# Designing an antibody Fv against a Flavobacterium sorting signal domain

The target is a T9SS sorting signal type C domain-containing protein from an unclassified Flavobacterium, and the sequence may cover just one domain.

Target sequence: TNPVFNSNQVIIYKNPSNDFVINTGNAIMSIVKVFDIRGRLIQEKKAINANHTIINVGDTNEVLLVQITSQDGVVVTKKVIR

Starting Fv: VH: QVQLVQSGAEVKKPGSSVKVSCKASGYTFSSYSMHWVRQAPGQGLEWIGYILLLVDVIEYNQKFKDKATITADESTNTAYMELSSLRSEDTAVYYCARGWGSEHYWGQGTLVTVSS VL: DIQMTQSPSTLSASVGDRVTITCSASSSIDGLHWYQQKPGKAPKLLIYTASNLASGVPARFSGSGSGTEFTLTISSLQPDDFATYYCHQLDSDPLTFGQGTKVEVK

In silico complex, binder last:
Amino acid sequence: TNPVFNSNQVIIYKNPSNDFVINTGNAIMSIVKVFDIRGRLIQEKKAINANHTIINVGDTNEVLLVQITSQDGVVVTKKVIR
Amino acid sequence: QVQLVQSGAEVKKPGSSVKVSCKASGYTFSSYSMHWVRQAPGQGLEWIGYILLLVDVIEYNQKFKDKATITADESTNTAYMELSSLRSEDTAVYYCARGWGSEHYWGQGTLVTVSS
Amino acid sequence: DIQMTQSPSTLSASVGDRVTITCSASSSIDGLHWYQQKPGKAPKLLIYTASNLASGVPARFSGSGSGTEFTLTISSLQPDDFATYYCHQLDSDPLTFGQGTKVEVK
Repeated sequence: TNPVFNSNQVIIYKNPSNDFVINTGNAIMSIVKVFDIRGRLIQEKKAINANHTIINVGDTNEVLLVQITSQDGVVVTKKVIR
Repeated sequence: QVQLVQSGAEVKKPGSSVKVSCKASGYTFSSYSMHWVRQAPGQGLEWIGYILLLVDVIEYNQKFKDKATITADESTNTAYMELSSLRSEDTAVYYCARGWGSEHYWGQGTLVTVSS
Repeated sequence: DIQMTQSPSTLSASVGDRVTITCSASSSIDGLHWYQQKPGKAPKLLIYTASNLASGVPARFSGSGSGTEFTLTISSLQPDDFATYYCHQLDSDPLTFGQGTKVEVK
């Protein structure tokens, strides 16, 4: 069976261009959604089909929630600071 | 399947308090904000506040800061809102709601009636 | 506080009409949600972030606008669309709603 997708596999960091770089280890992402703490959708990236992606969310000082959906439909949410 | 099931209607006397519950299922409770919204009879919608356990945030509309207390119990996937010092103008349907992008889910509403 | 003002407060229309409801914010916001509510029911999300159609919502609904002015449009009103509509901003606490627009049968 495939490995279980959980938040411990997900690494998110900023690159020099101030984008969020997302790496999910052995899991393949299908969709990434970024929300603010109030639940407002900031960014959405679909059809990723990779274990690595880059998300630009603009310039803000707010805490963001990054919701990652694997190809198997498992959802993990990570807190990040923009 | 996401569901939000609220506690039943309450009739209360002025000066008392009430605690409304909202039991969530079908999603990771701590990862989504849970909002409370009220609607007085024949009136519009009014936002009260939200709780988001993932980041330990509780925020209130300043109007309700001294009226409402929002809590949650992650072990039972239940959000609570307690209203204190009830007055007749607090008579309303109170909703819990989980909003997130293209999908929003609302509880069925809890009517709180405050009458002497 | 960001005030959300809807226009009109009440609108009479017939099946098949094009219906337009506006929402003005007292300061610039990035986007807002539109909700539909029928008597005795919880609100239902129609449009999120100004122009995105929510899941399961018919294509006759559309949203537009930016900054301080936003519009909900129903291209051809159906019997199921007689309801009260609310705009809602999530940019700044308190997360205010417009006062509502009732769409009723002419």

The site comprises strand residues F35, L65, Q67, T77 and K79, and loop residues D36, I37, R38, G39, R40 and V63. Target residues carry no prefix. H: and L: mark the binder's heavy and light chains, each numbered sequentially.

All structures and binding effects here are computed, and none has been measured. Each round tests a mutation on the incumbent, the best design so far.

## Round 1: H:L52P

Is H:L52P an upgrade?

Prediction: No, a large downgrade. In CDR-H2, H:L52 rests against the hydrophobic I37 and L65. With proline, the model finds no reliable binding arrangement. The short ring may both withdraw that packing and distort the loop.

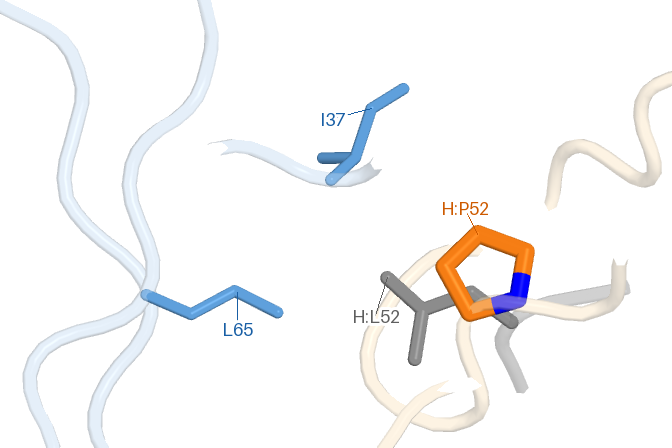
H:L52P near I37 and L65, with the old side chain gray, the new one orange and target residues blue. Dashes in these pictures mark polar contacts in a single prediction; the description keeps to bonds found in a majority of the models.

## Round 2: L:Y48F

Assume L:Y48F were introduced. Is binding predicted to drop?

Prediction: No, it should stay about level. This framework tyrosine has no lasting target contact, and phenylalanine only grazes L41, so the hydroxyl seems dispensable. Added packing of H:L54 on L65 and H:V57 on I37 brings no clear benefit.

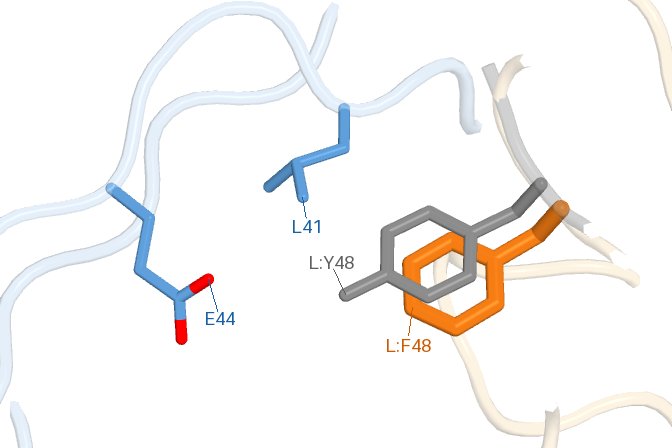
L:Y48F shown with L41 and E44.

## Round 3: L:L90M

Does the L:L90M variant represent an improvement?

Prediction: No, modelled binding is neither better nor worse. In CDR-L3, the backbone of L:L90 hydrogen-bonds to R38. Methionine packs against R38 instead, while H:L54 gains contact with L65. The exchange appears roughly even, and the starting design remains the incumbent.

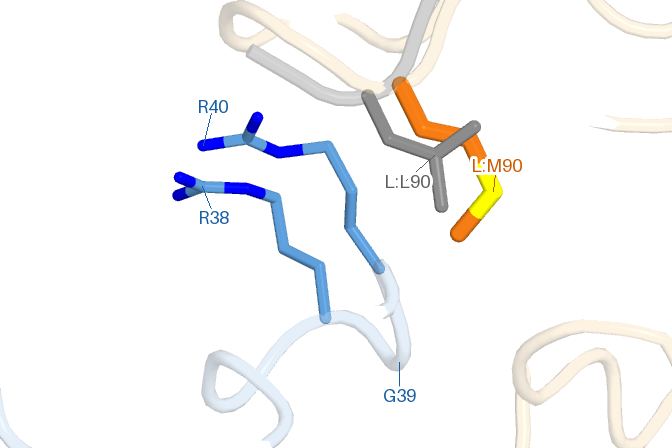
L:L90M beside R38, G39 and R40.

## Round 4: H:Y50L

Is H:Y50L an upgrade?

Prediction: Yes, an upgrade. The CDR-H2 tyrosine lies against I37 and R38, whereas leucine touches only R38. However, H:S33 now hydrogen-bonds to the I37 backbone, H:H35 packs against R38, and H:L54 reaches L65. A smaller hydrophobic side chain may let the target loop settle more snugly. This variant becomes the incumbent.

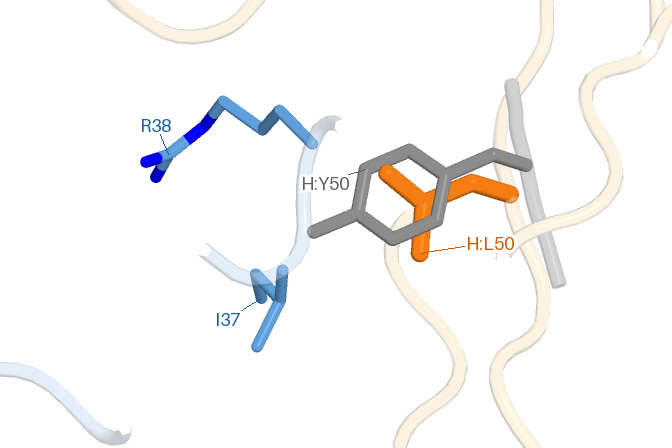
H:Y50L next to I37 and R38.

## Round 5: H:S33N

Assume H:S33N were introduced. Is binding predicted to drop?

Prediction: No, it is predicted to rise. In CDR-H1, serine hydrogen-bonds to the backbone of I37, while asparagine reaches the backbones of both I37 and R38. Its longer, neutral amide can donate and accept hydrogen bonds, which probably suits this loop.

Elsewhere, H:V55 meets L65 and the backbones of L:L90 and L:D91 bond to R38, though L:D30 loses its salt bridge with R40. H:S33N joins H:Y50L in the incumbent.

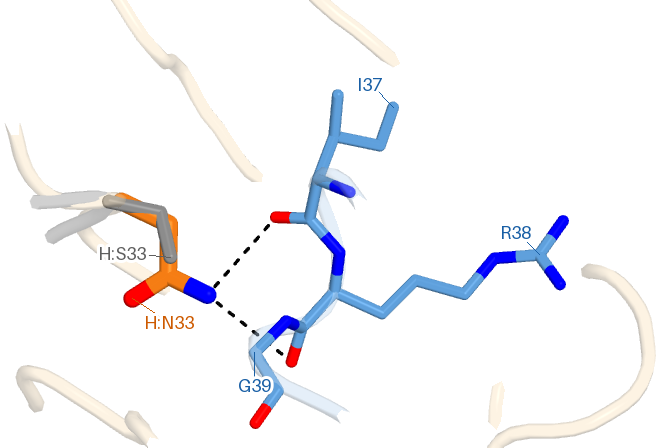
H:S33N alongside I37, R38 and G39.

## Round 6: L:D91N

Does the L:D91N variant represent an improvement?

Prediction: No, a regression. L:D91 in CDR-L3 forms a salt bridge with R40 and a backbone hydrogen bond to R38. Asparagine merely brushes R40, and the L:L90 bond to R38 and H:V55 contact with L65 also go. L:D30 pairs with R40 again, but apparently cannot replace the charge at L:91.

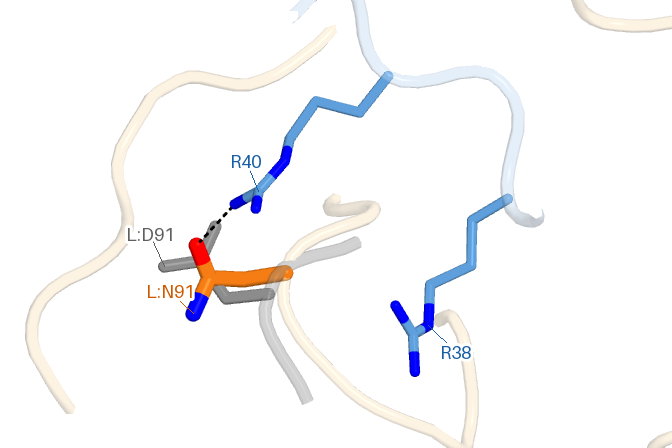
L:D91N with R38 and R40.

## Round 7: H:Y32S

Is H:Y32S an upgrade?

Prediction: No, a downgrade. H:Y32 in CDR-H1 hydrogen-bonds to Q67. Serine also has a hydroxyl but is probably too short to reach, and it makes no consistent target contact. The L:L90 backbone bond to R38 is lost as well.

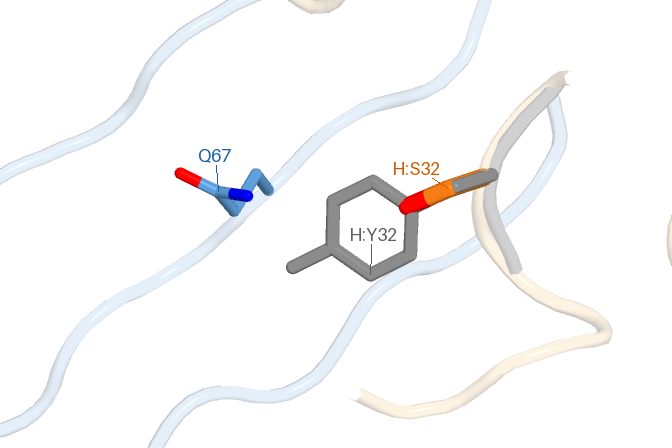
H:Y32S and the target's Q67.

## Round 8: H:Y32W

Assume H:Y32W were introduced. Is binding predicted to drop?

Prediction: Yes, it is predicted to drop sharply. Tryptophan gives up the hydrogen bond and only skims Q67. H:V55 leaves L65 and L:D91 loses its backbone bond to R38, although L:D30 regains R40. Together with serine, this suggests that the position needs tyrosine's combination of reach and hydroxyl.

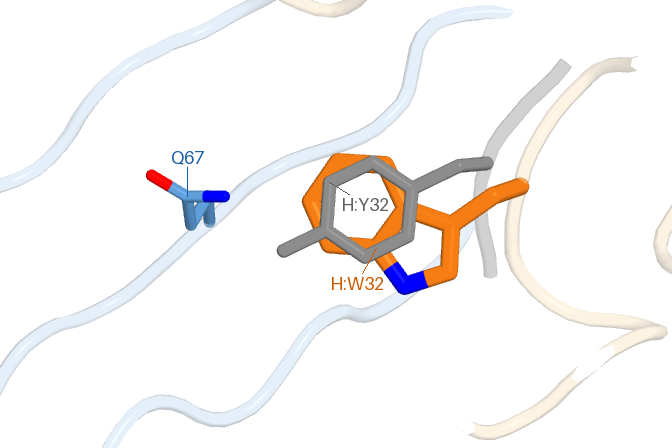
H:Y32W shown near Q67.

## Round 9: H:N33D

Does the H:N33D variant represent an improvement?

Prediction: No, a large regression. Asparagine bonds to the I37 and R38 backbone, whereas the aspartate variant has no dependable modelled pose. Although similar in size, aspartate cannot donate side-chain hydrogen bonds as serine and asparagine can, and its charge may be poorly placed near backbone carbonyls.

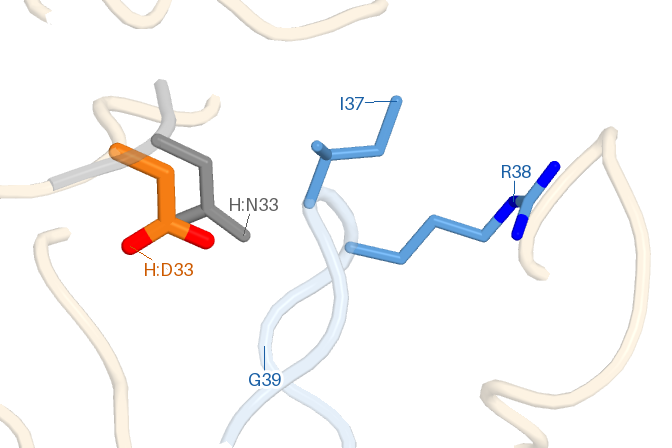
H:N33D beside I37, R38 and G39.

## Round 10: H:L50Y

Is H:L50Y an upgrade?

Prediction: No, a large downgrade. The original tyrosine, now alongside H:N33, packs against R38 just as leucine does. Yet H:V55 loses L65, H:E59 loses I37, and the L:D93 salt bridge with R38 breaks, while L:D30 recovers R40. As in round 4, the larger ring seems to hinder the surrounding fit.

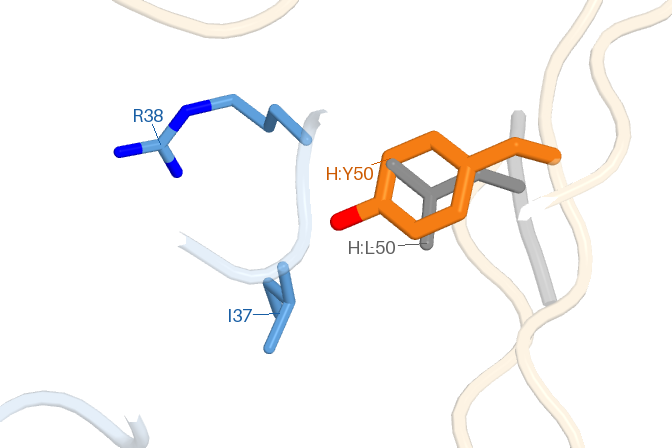
H:L50Y with I37 and R38.

## Round 11: H:W100M

Assume H:W100M were introduced. Is binding predicted to drop?

Prediction: No, it should stay about level. H:W100 in CDR-H3 covers F35, G39 and L65, and methionine keeps F35 and G39. H:V55 also leaves L65, the L:L90 and L:D91 backbone bonds to R38 disappear, and L:D30 regains R40. The contacts do not fully explain the tie, but a long nonpolar side chain may be enough here. The incumbent keeps tryptophan.

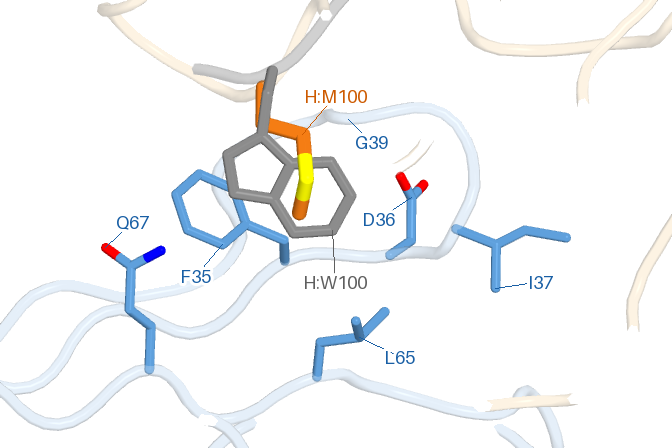
H:W100M among F35, G39, L65 and neighboring target residues.

## Round 12: H:W100K

Does the H:W100K variant represent an improvement?

Prediction: No, a large regression. Of tryptophan's partners, lysine retains only F35. The H:V55, L:L90 and L:D91 contacts lost with methionine vanish here too, so they alone cannot explain the difference. Likelier causes are the missing G39 contact and a charge on a largely nonpolar patch.

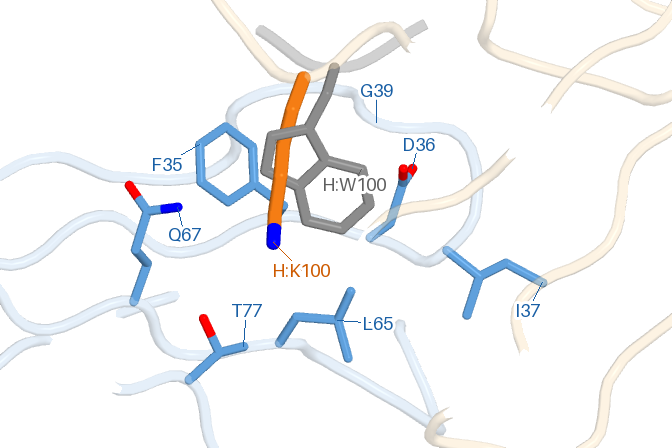
H:W100K amid target residues including F35, G39, L65 and T77.

## Round 13: H:H35D

Is H:H35D an upgrade?

Prediction: No, a large downgrade. H:H35 in CDR-H1 touches R38 only lightly, and aspartate holds no stable target contact. H:N33 loses its bonds to the I37 and R38 backbone, and H:V55 leaves L65. New salt bridges from H:E59 to R38 and L:D30 to R40 do not compensate. Histidine may matter mainly by supporting its neighbors.

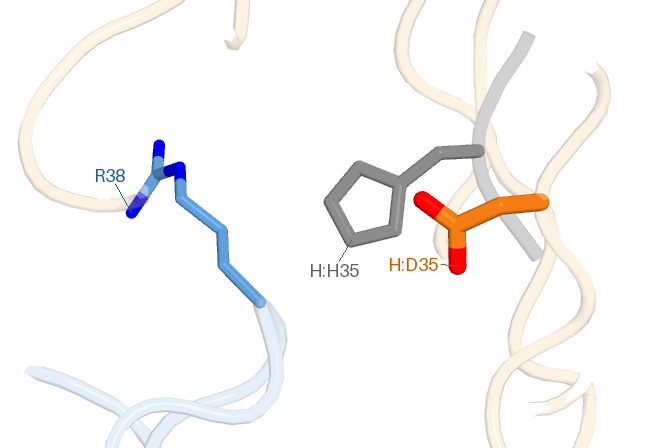
H:H35D near R38.

## Round 14: L:D93N

Assume L:D93N were introduced. Is binding predicted to drop?

Prediction: No, it is predicted to rise. The CDR-L3 aspartate forms a salt bridge with R38, which asparagine scarcely touches. H:E59 takes over that bridge, giving up its contact with I37, and the L:L90 backbone gains a bond to R40. Removing a competing acid may let R38 adopt a more favorable arrangement. The incumbent now carries L:D93N as well.

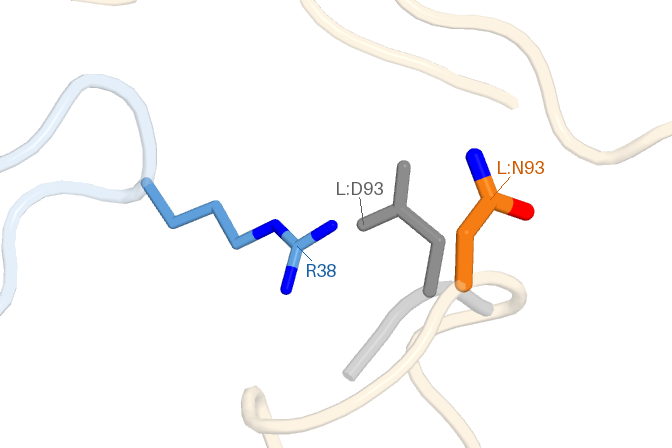
L:D93N next to R38.

## Round 15: H:L52E

Does the H:L52E variant represent an improvement?

Prediction: No, a large regression. Leucine's packing against I37 and L65 gives way to a complex that cannot be modelled with confidence. A carboxylate is probably costly to bury between these hydrophobic residues. Like proline, glutamate points to a need for leucine's nonpolar bulk.

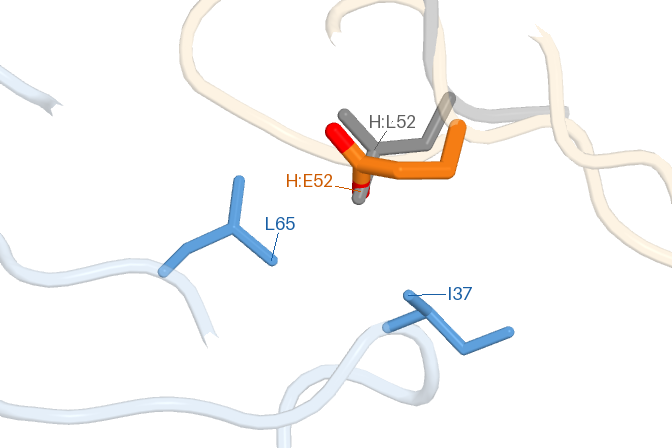
H:L52E near I37 and L65, with the variant laid onto the earlier design's pose.

## Round 16: H:W100D

Is H:W100D an upgrade?

Prediction: No, a large downgrade. Aspartate keeps F35 but loses G39 and L65. H:L54 comes away from L65 and T77, and H:V55 from L65. Hydrogen bonds from H:H35 to the R38 backbone and H:S102 to K33, plus H:V57 packing on I37, do not make up for this. The patch appears to disfavor either charge.

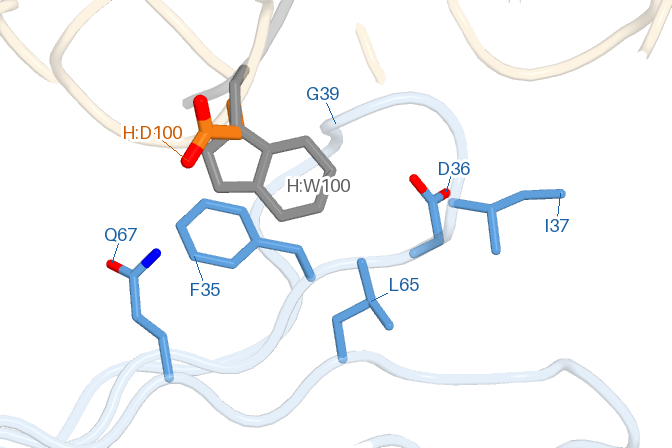
H:W100D with F35, G39, L65 and nearby target residues.

## Round 17: H:L50E

Assume H:L50E were introduced. Is binding predicted to drop?

Prediction: Yes, it is predicted to drop steeply. Leucine lies against R38, and although glutamate could in principle pair with arginine, no credible pose emerges. The position probably needs compact nonpolar packing, and another acid near H:E59 may add repulsion.

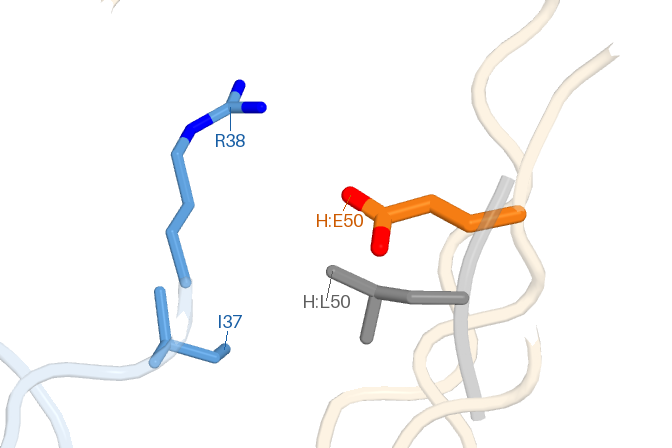
H:L50E beside I37 and R38.

## The resulting design

The best design is the round 14 incumbent, carrying H:S33N, H:Y50L and L:D93N. It is predicted to bind far better than the starting Fv, with a confidently modelled interface.

Final Fv: VH: QVQLVQSGAEVKKPGSSVKVSCKASGYTFSSYNMHWVRQAPGQGLEWIGLILLLVDVIEYNQKFKDKATITADESTNTAYMELSSLRSEDTAVYYCARGWGSEHYWGQGTLVTVSS VL: DIQMTQSPSTLSASVGDRVTITCSASSSIDGLHWYQQKPGKAPKLLIYTASNLASGVPARFSGSGSGTEFTLTISSLQPDDFATYYCHQLDSNPLTFGQGTKVEVK

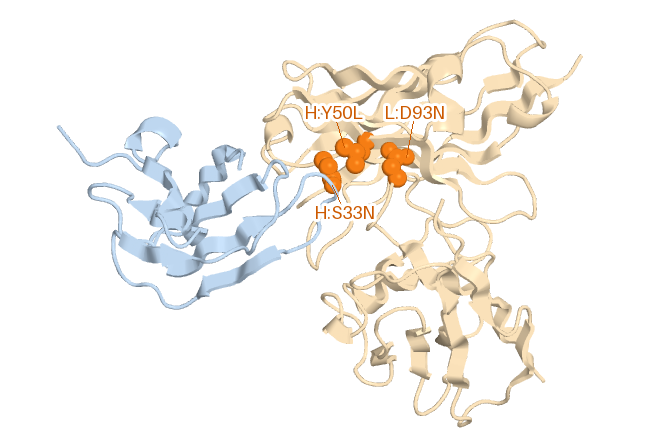
The whole final complex, with the target pale blue, the binder pale orange and side chains that differ from the start as orange spheres.

## What this target wants

At the loop from I37 to R40, the predictions favor a neutral amide at H:33 for backbone hydrogen bonds, a compact leucine at H:50 against R38, and histidine retained at H:35. They favor selectively placed acids, with L:D91 pairing with R40, H:E59 pairing with R38, and L:93 left neutral. L:L90, L:L95 and the H:G101 backbone complete the hold on this loop.

Across the neighboring surface, they favor leucine at H:52 against I37 and L65, a large nonpolar residue such as tryptophan or methionine at H:100 over F35 and G39, and tyrosine at H:32 to reach Q67. H:S31, H:L54 and H:V55 extend the modelled packing across V63, L65, T77 and K79, though substitutions there are untested.

The predictions disfavor acids at H:33, H:35, H:50 and H:52, either charge at H:100, proline at H:52, tyrosine at H:50, serine or tryptophan at H:32, and neutralizing L:D91. Despite the target's arginines, every added negative charge tried lowers predicted binding.